User: The target is a periplasmic heavy metal sensor from Hyphomicrobiales, possibly just one domain of it, and the binder is a nanobody.

Target sequence: MVRHLAVELDASTEQQEKLRTIVRAAVKDVLPVREKMRAARGQARDLLLAQTVDRAGIEKLRAEQMALADATSKRVAQALGDAAEVLTPEQRRKLEDRMSSFGLMRGFWRG

Starting nanobody: QVQLQESGGGLVQAGGSLRLSCAVSGISIIDFAFYWYRQAPGKQRELVAIIMISGSKAYADSAKGRFTISRDNTKNTVYLQMDNLKPEDTAVYYCNAERGDSSYWGQGTQVTVSS

In silico complex, binder last:
Amino acid sequence: MVRHLAVELDASTEQQEKLRTIVRAAVKDVLPVREKMRAARGQARDLLLAQTVDRAGIEKLRAEQMALADATSKRVAQALGDAAEVLTPEQRRKLEDRMSSFGLMRGFWRG
Amino acid sequence: QVQLQESGGGLVQAGGSLRLSCAVSGISIIDFAFYWYRQAPGKQRELVAIIMISGSKAYADSAKGRFTISRDNTKNTVYLQMDNLKPEDTAVYYCNAERGDSSYWGQGTQVTVSS
Repeated sequence: MVRHLAVELDASTEQQEKLRTIVRAAVKDVLPVREKMRAARGQARDLLLAQTVDRAGIEKLRAEQMALADATSKRVAQALGDAAEVLTPEQRRKLEDRMSSFGLMRGFWRG
Repeated sequence: QVQLQESGGGLVQAGGSLRLSCAVSGISIIDFAFYWYRQAPGKQRELVAIIMISGSKAYADSAKGRFTISRDNTKNTVYLQMDNLKPEDTAVYYCNAERGDSSYWGQGTQVTVSS
């Protein structure tokens, strides 16, 4: 993953180590959020099995899941900015050129 | 002229603590990412800790939970707090400032951890 990008951009060994460290930190911050999102299965099960449909509880669960997704996306955006700062301006241009050539940016931006 | 000067190294017993300082002149530390590296005799230099321009921090596995990078903008100084030191932490520690194509290094400070 980081190694493949490093070959494409001629990233130095030091840049590769920095990128790996930044990515690892981001993954570590995101994992607890993913655990909280997974825990929603139990909450959803309880709502489905209740005698009375709790529509307020369903909306509360939806809102909580959106907040967790928002926190995740913010953390990922920070990691992308941090990773970009490790790269030189020329390496960032090479990355953009490669993504445009393969149409990867078009698929990435659809979401 | 940009200068980075490490200090705070020395001899310490295993389990002890040290705080390294990287005093910076010629640039403002808020404009640069800072890195602590270390190099033990006969080994490759390895990354220990990162503090990004944004203030985000990251650590190598060997440092996680024991070392803390920080900065004091009023003193224009970056720190590495090292707790629960082990003999394998023995190395010369270097600070490095980077932004874009600019990269500046200190001279290093020796840390020796005895068993």

What is the site like?

Advisor: It is mostly helical and rich in charge. One target stretch presents Glu14, Glu17, Lys18, Thr21 and Arg24, and another Gln78, Asp82 and Glu85. The binder meets them with its CDR loops and framework. Numbering is sequential along each chain, not by an antibody scheme. All structures and outcomes here are computed predictions, not measurements.

User: What does M52L/S56N do in CDR2?

Advisor: Predicted affinity rises. Leu52 keeps methionine's contact with target Asp82 and also reaches Glu85. Asn56 retains serine's hydrogen bond to Asp82 but not the one to Gln78. Binder Ser54 lets go of Asp82, while its backbone and Ile53's now bond to target Glu85, plausibly seating the loop better. This design becomes the parent, the base for further changes.

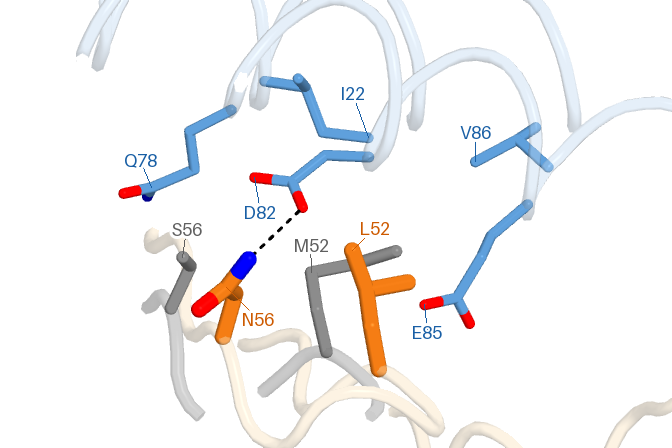
M52L/S56N near target Gln78, Asp82 and Glu85, with old side chains gray, new ones orange and target residues blue. Throughout, dashed lines are the polar contacts of just the one model drawn; the discussion ignores those that don't recur across predictions.

User: And S54W/Y59N, also in CDR2?

Advisor: A large predicted loss, with no reliable binding position. In the parent, Ser54's backbone bonds to target Glu85, while Tyr59 only grazes target Thr21. Tryptophan may crowd the loop, though either change could be responsible.

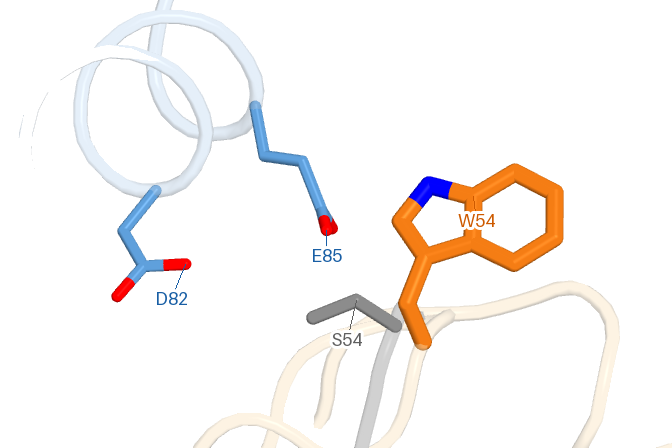
S54W laid onto the parent's pose, by target Asp82 and Glu85.

User: What about I50K/A58I?

Advisor: Predicted affinity falls sharply, and the binder's placement becomes uncertain. Ile50 lies against target Lys18, Thr21 and Ile22, where another lysine would likely be repelled. Isoleucine also adds branched bulk where Ala58 skims target Thr21, Ile22 and Ala25.

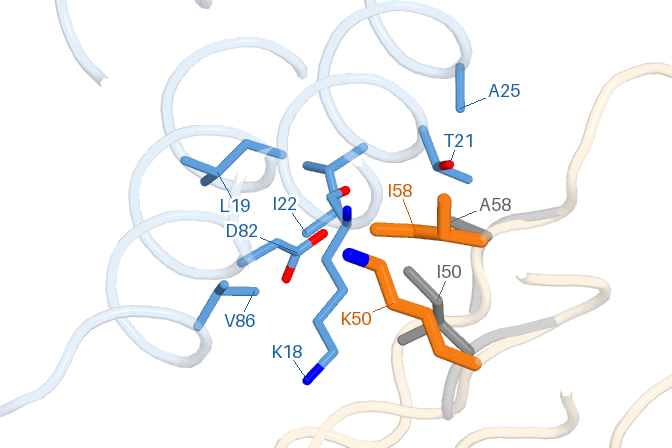
I50K/A58I overlaid on the parent's pose, near target Lys18, Thr21, Ile22 and Ala25.

User: How does I53V/E98P fare?

Advisor: It gives a predicted loss. The shorter Val53 keeps the backbone bond to target Glu85 but loses isoleucine's packing there. In CDR3, proline cannot replace Glu98's salt bridge to target Lys18, which probably outweighs removing a like charge near Glu14.

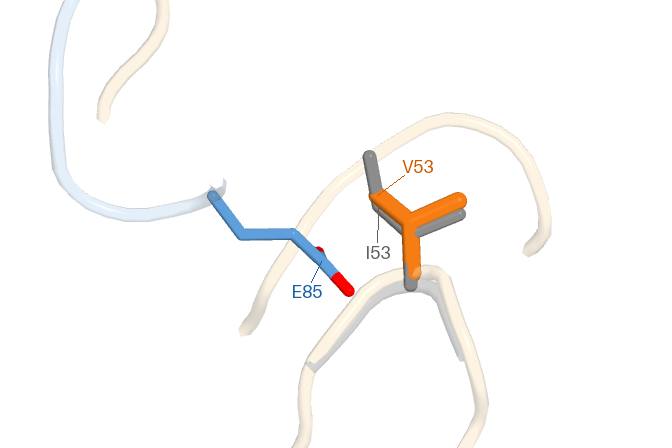
I53V beside target Glu85.

User: N56S/Y59R?

Advisor: Predicted affinity drops steeply, leaving no trustworthy pose. Asn56's contacts with target Gln78 and Asp82 are at stake, but serine bonded to both in the starting design. That casts suspicion on Arg59, without isolating it.

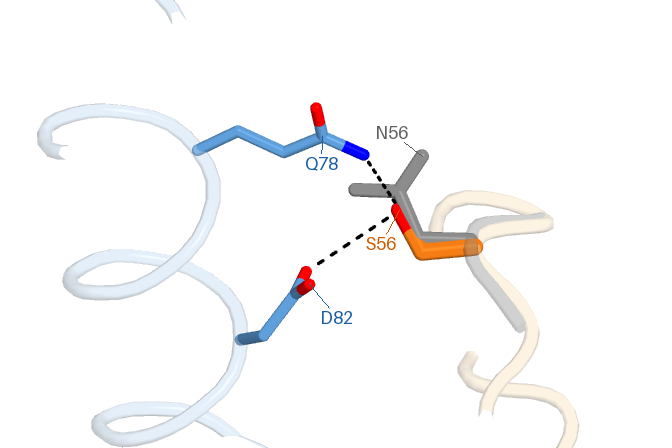
N56S with target Gln78 and Asp82.

User: What happens with N56Q/E98Q?

Advisor: The predicted loss is large, and the complex cannot be modelled with confidence. Neutral Gln98 cannot form the salt bridge to target Lys18, and the longer Gln56 may misplace the amide that bonded to target Asp82.

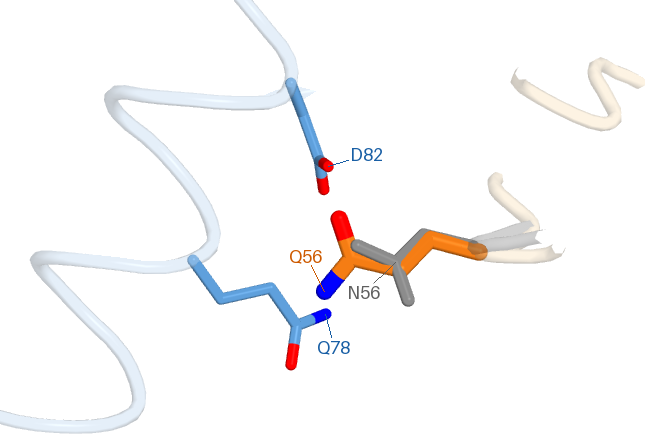
N56Q set on the parent's pose, by target Gln78 and Asp82.

User: And A33H/Y59T, spanning CDR1 and CDR2?

Advisor: Predicted affinity falls a long way, with no dependable pose. In the parent, Ala33 just brushes target Glu85 and Tyr59 hardly meets the target, so the contacts explain little.

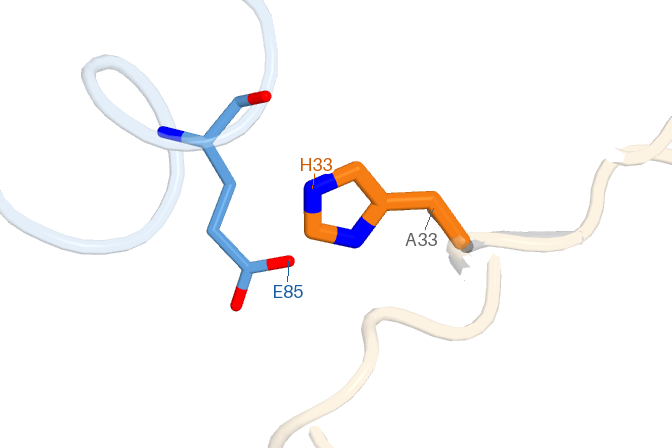
A33H superimposed on the parent's pose, near target Glu85.

User: What does I50Y/S54Y do?

Advisor: It brings a large predicted loss and an uncertain placement. Tyr50 would bring a hydroxyl into isoleucine's contact with target Lys18, Thr21 and Ile22. Tyr54 may disturb the backbone bond to target Glu85.

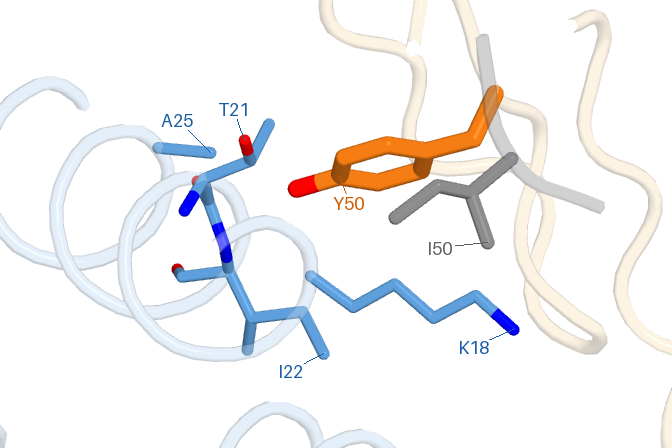
I50Y among target Lys18, Thr21, Ile22 and Ala25.

User: How about L52S/Y59L?

Advisor: Predicted affinity falls. Ser52 hydrogen-bonds to target Asp82 but gives up leucine's contact with Glu85, while Leu59 stays peripheral. Binder Ser54 and Asn56 gain hydrogen bonds, yet the backbone bonds to target Glu85 and Glu17 disappear, apparently a poor trade.

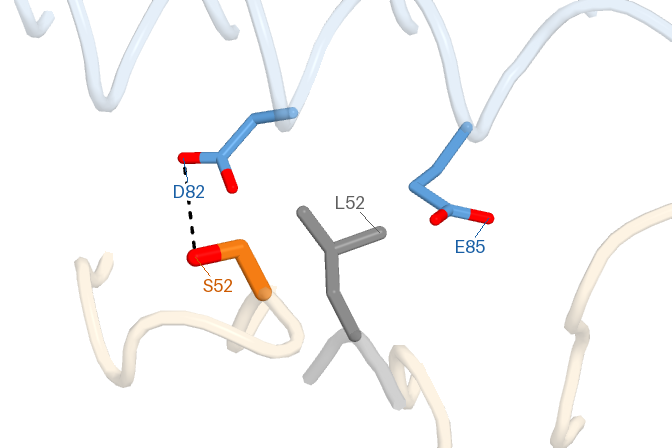
L52S next to target Asp82 and Glu85.

User: And L52N/Y59S?

Advisor: This is a predicted loss too. Asn52 bonds to target Asp82 and touches Ile22, with Ser59 at the margin. Again the Glu85 contact and the same backbone bonds go, suggesting that leucine's shape holds the loop better than a polar group does.

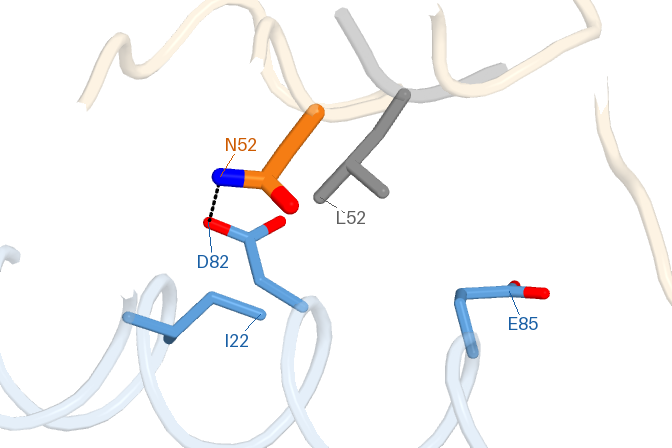
L52N with target Ile22, Asp82 and Glu85.

User: What comes of A33H/S54H?

Advisor: Predicted affinity drops heavily, and no convincing pose emerges. Rings replace two small residues that both sit by target Glu85, so crowding is a plausible cause.

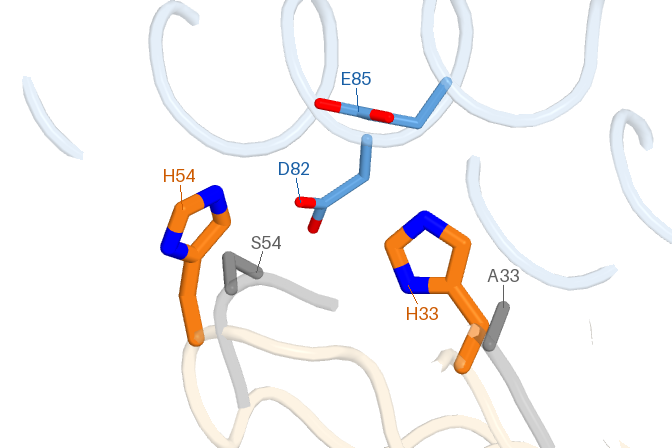
S54H/A33H near target Asp82 and Glu85.

User: Y35Q/I53E?

Advisor: A large predicted loss follows, with the binding position unresolved. Gln35 removes the CDR1 ring that rests against target Lys18. Glu53 puts a negative charge where isoleucine touched target Glu85, inviting repulsion.

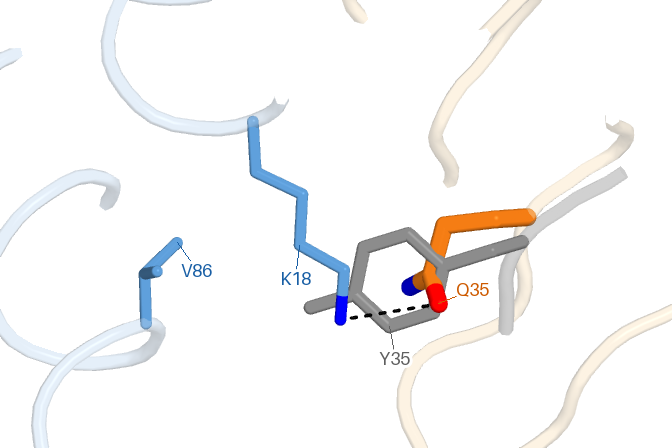
Y35Q by target Lys18 and Val86.

User: What about A58Y/G100D?

Advisor: There is a predicted gain. Where alanine hardly reached, Tyr58 nestles against target Ile22 and Ala25 and hydrogen-bonds to Asp82, tying both stretches together. In CDR3, Gly100 had no steady contact, whereas Asp100 meets target Pro89 and forms a salt bridge with Arg92. Either change could drive the gain, which comes although binder Asp61 loses its salt bridge to target Arg24. This is the new parent.

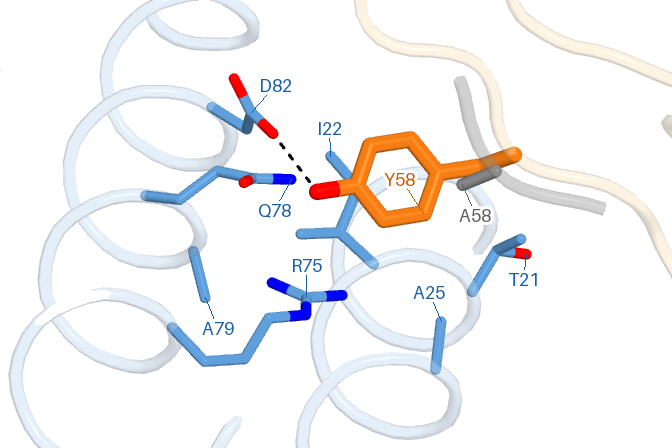
A58Y among target Thr21, Ile22, Ala25 and Asp82.

User: How does Y35L/Y59F do?

Advisor: Predicted affinity falls sharply. Leu35 still touches target Lys18 and Phe59 remains marginal, but the binder shifts and its Ile50 loses target Thr21. Tyr35's broad ring may help set the binding angle.

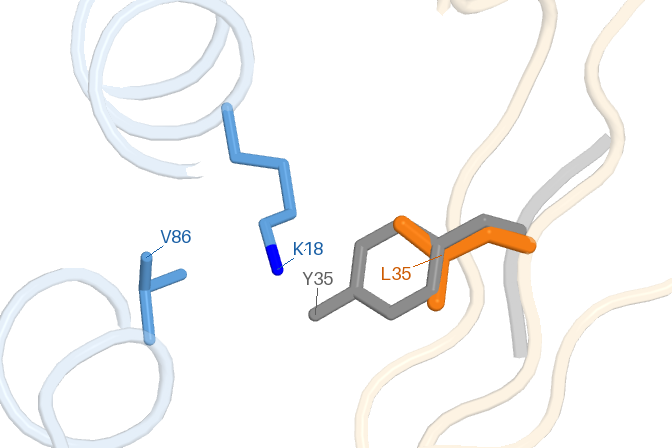
Y35L beside target Lys18 and Val86.

User: And L52I/N56D?

Advisor: The result is a predicted loss. The binder adopts a different pose, with Ile52 against target Asp29 and Arg75 instead of Asp82 and Glu85. Asp56 only skims target Arg75 and Gln78. It cannot donate asparagine's hydrogen bond to Asp82 and would probably repel that residue.

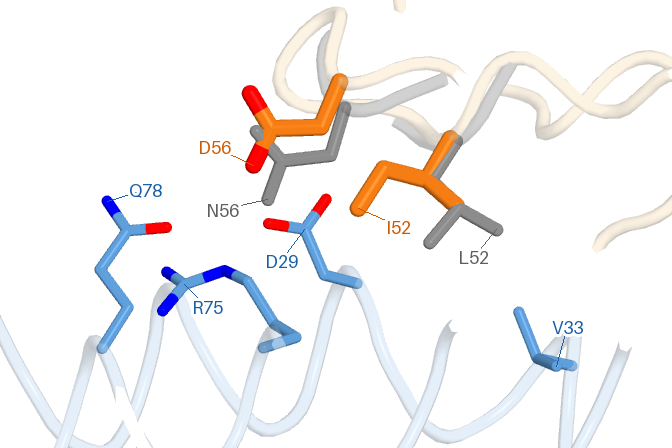
L52I/N56D near target Asp29, Arg75 and Gln78, with the old binder laid onto the new pose.

User: What does I50F/Y59Q do?

Advisor: Predicted affinity is essentially unchanged, so the parent stays. Phe50 keeps isoleucine's contacts with target Lys18 and Thr21 and adds Ile22, while Gln59 remains at the edge. Binder Ser54 bonds to target Asp82 and the Arg24 salt bridge returns, but the backbone bond to Glu17 goes. A nonpolar ring seems to fit at 50, at least in this parent.

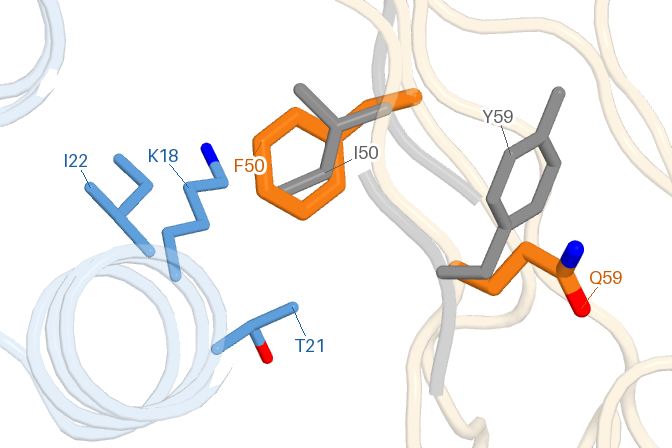
I50F/Y59Q with target Lys18, Thr21 and Ile22.

User: How about I53T/D101N?

Advisor: Predicted affinity rises. Thr53 preserves isoleucine's packing and backbone bond with target Glu85, and its hydroxyl adds a hydrogen bond there. In CDR3, Asn101 settles against target Thr88, which aspartate only brushed, and binder Asp61 regains target Arg24. Credit can't be split between the changes, and both carry forward.

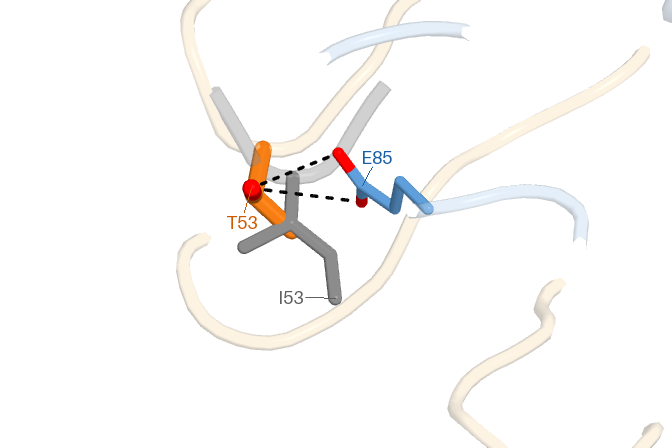
I53T beside target Glu85.

User: And S54R/Y58W?

Advisor: The predicted loss is large, with no credible pose. Ser54 and Tyr58 both hydrogen-bond to target Asp82 in the parent. Tryptophan lacks tyrosine's hydroxyl, and arginine may be too bulky despite its complementary charge.

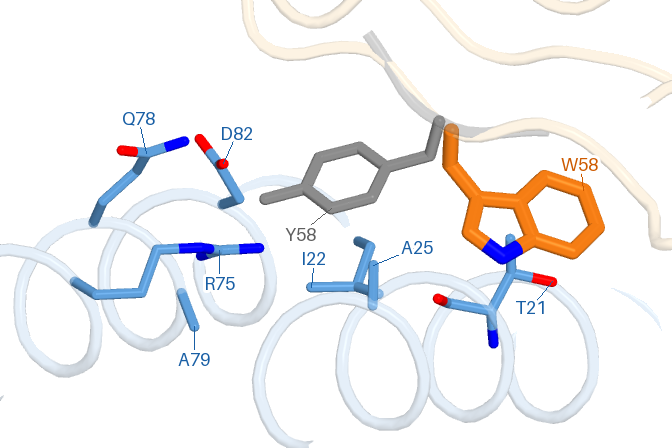
Y58W placed on the parent's pose, near target Ile22, Ala25 and Asp82.

User: Which design comes out best overall?

Advisor: The one carrying M52L/I53T/S56N/A58Y/G100D/D101N. It shows a large predicted gain over the start, though its modelled interface is only moderately confident.

Its sequence: QVQLQESGGGLVQAGGSLRLSCAVSGISIIDFAFYWYRQAPGKQRELVAIILTSGNKYYADSAKGRFTISRDNTKNTVYLQMDNLKPEDTAVYYCNAERDNSSYWGQGTQVTVSS

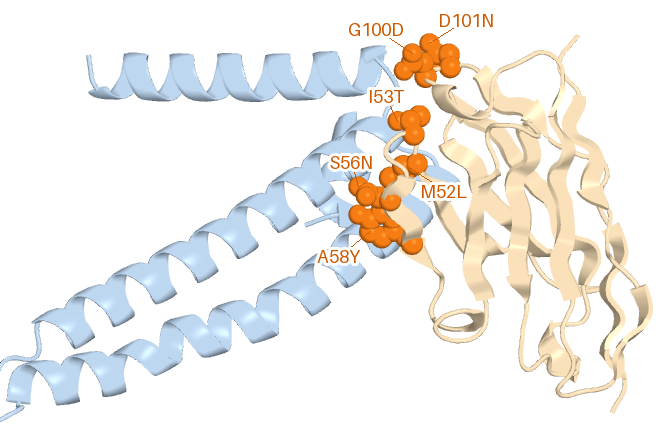
The whole final complex, target pale blue and binder pale orange, with side chains that differ from the start as orange spheres.

User: So what does this target want from a binder?

Advisor: The predictions favor a CDR2 that offers neutral hydrogen-bond donors to target Asp82 and Glu85, through Thr53, Ser54, Asn56 and Tyr58, with Leu52 packed against both. Around target Lys18, they favor the binder's Tyr35 ring, a nonpolar residue at 50 and the charge of Glu98. Binder Arg45, Asp61 and Asp100 pair with target Glu14, Arg24 and Arg92, while binder Leu47 and Asn101 rest against target Glu17 and Thr88.

They disfavor bulk at binder positions 33 and 54, polar residues at 50 or 52, acids at 53 or 56, and losing the charge at 98. Position 59 contributes little direct contact, and no design changing it brings a predicted gain. Since all changes come in pairs, these single-position preferences remain inferences.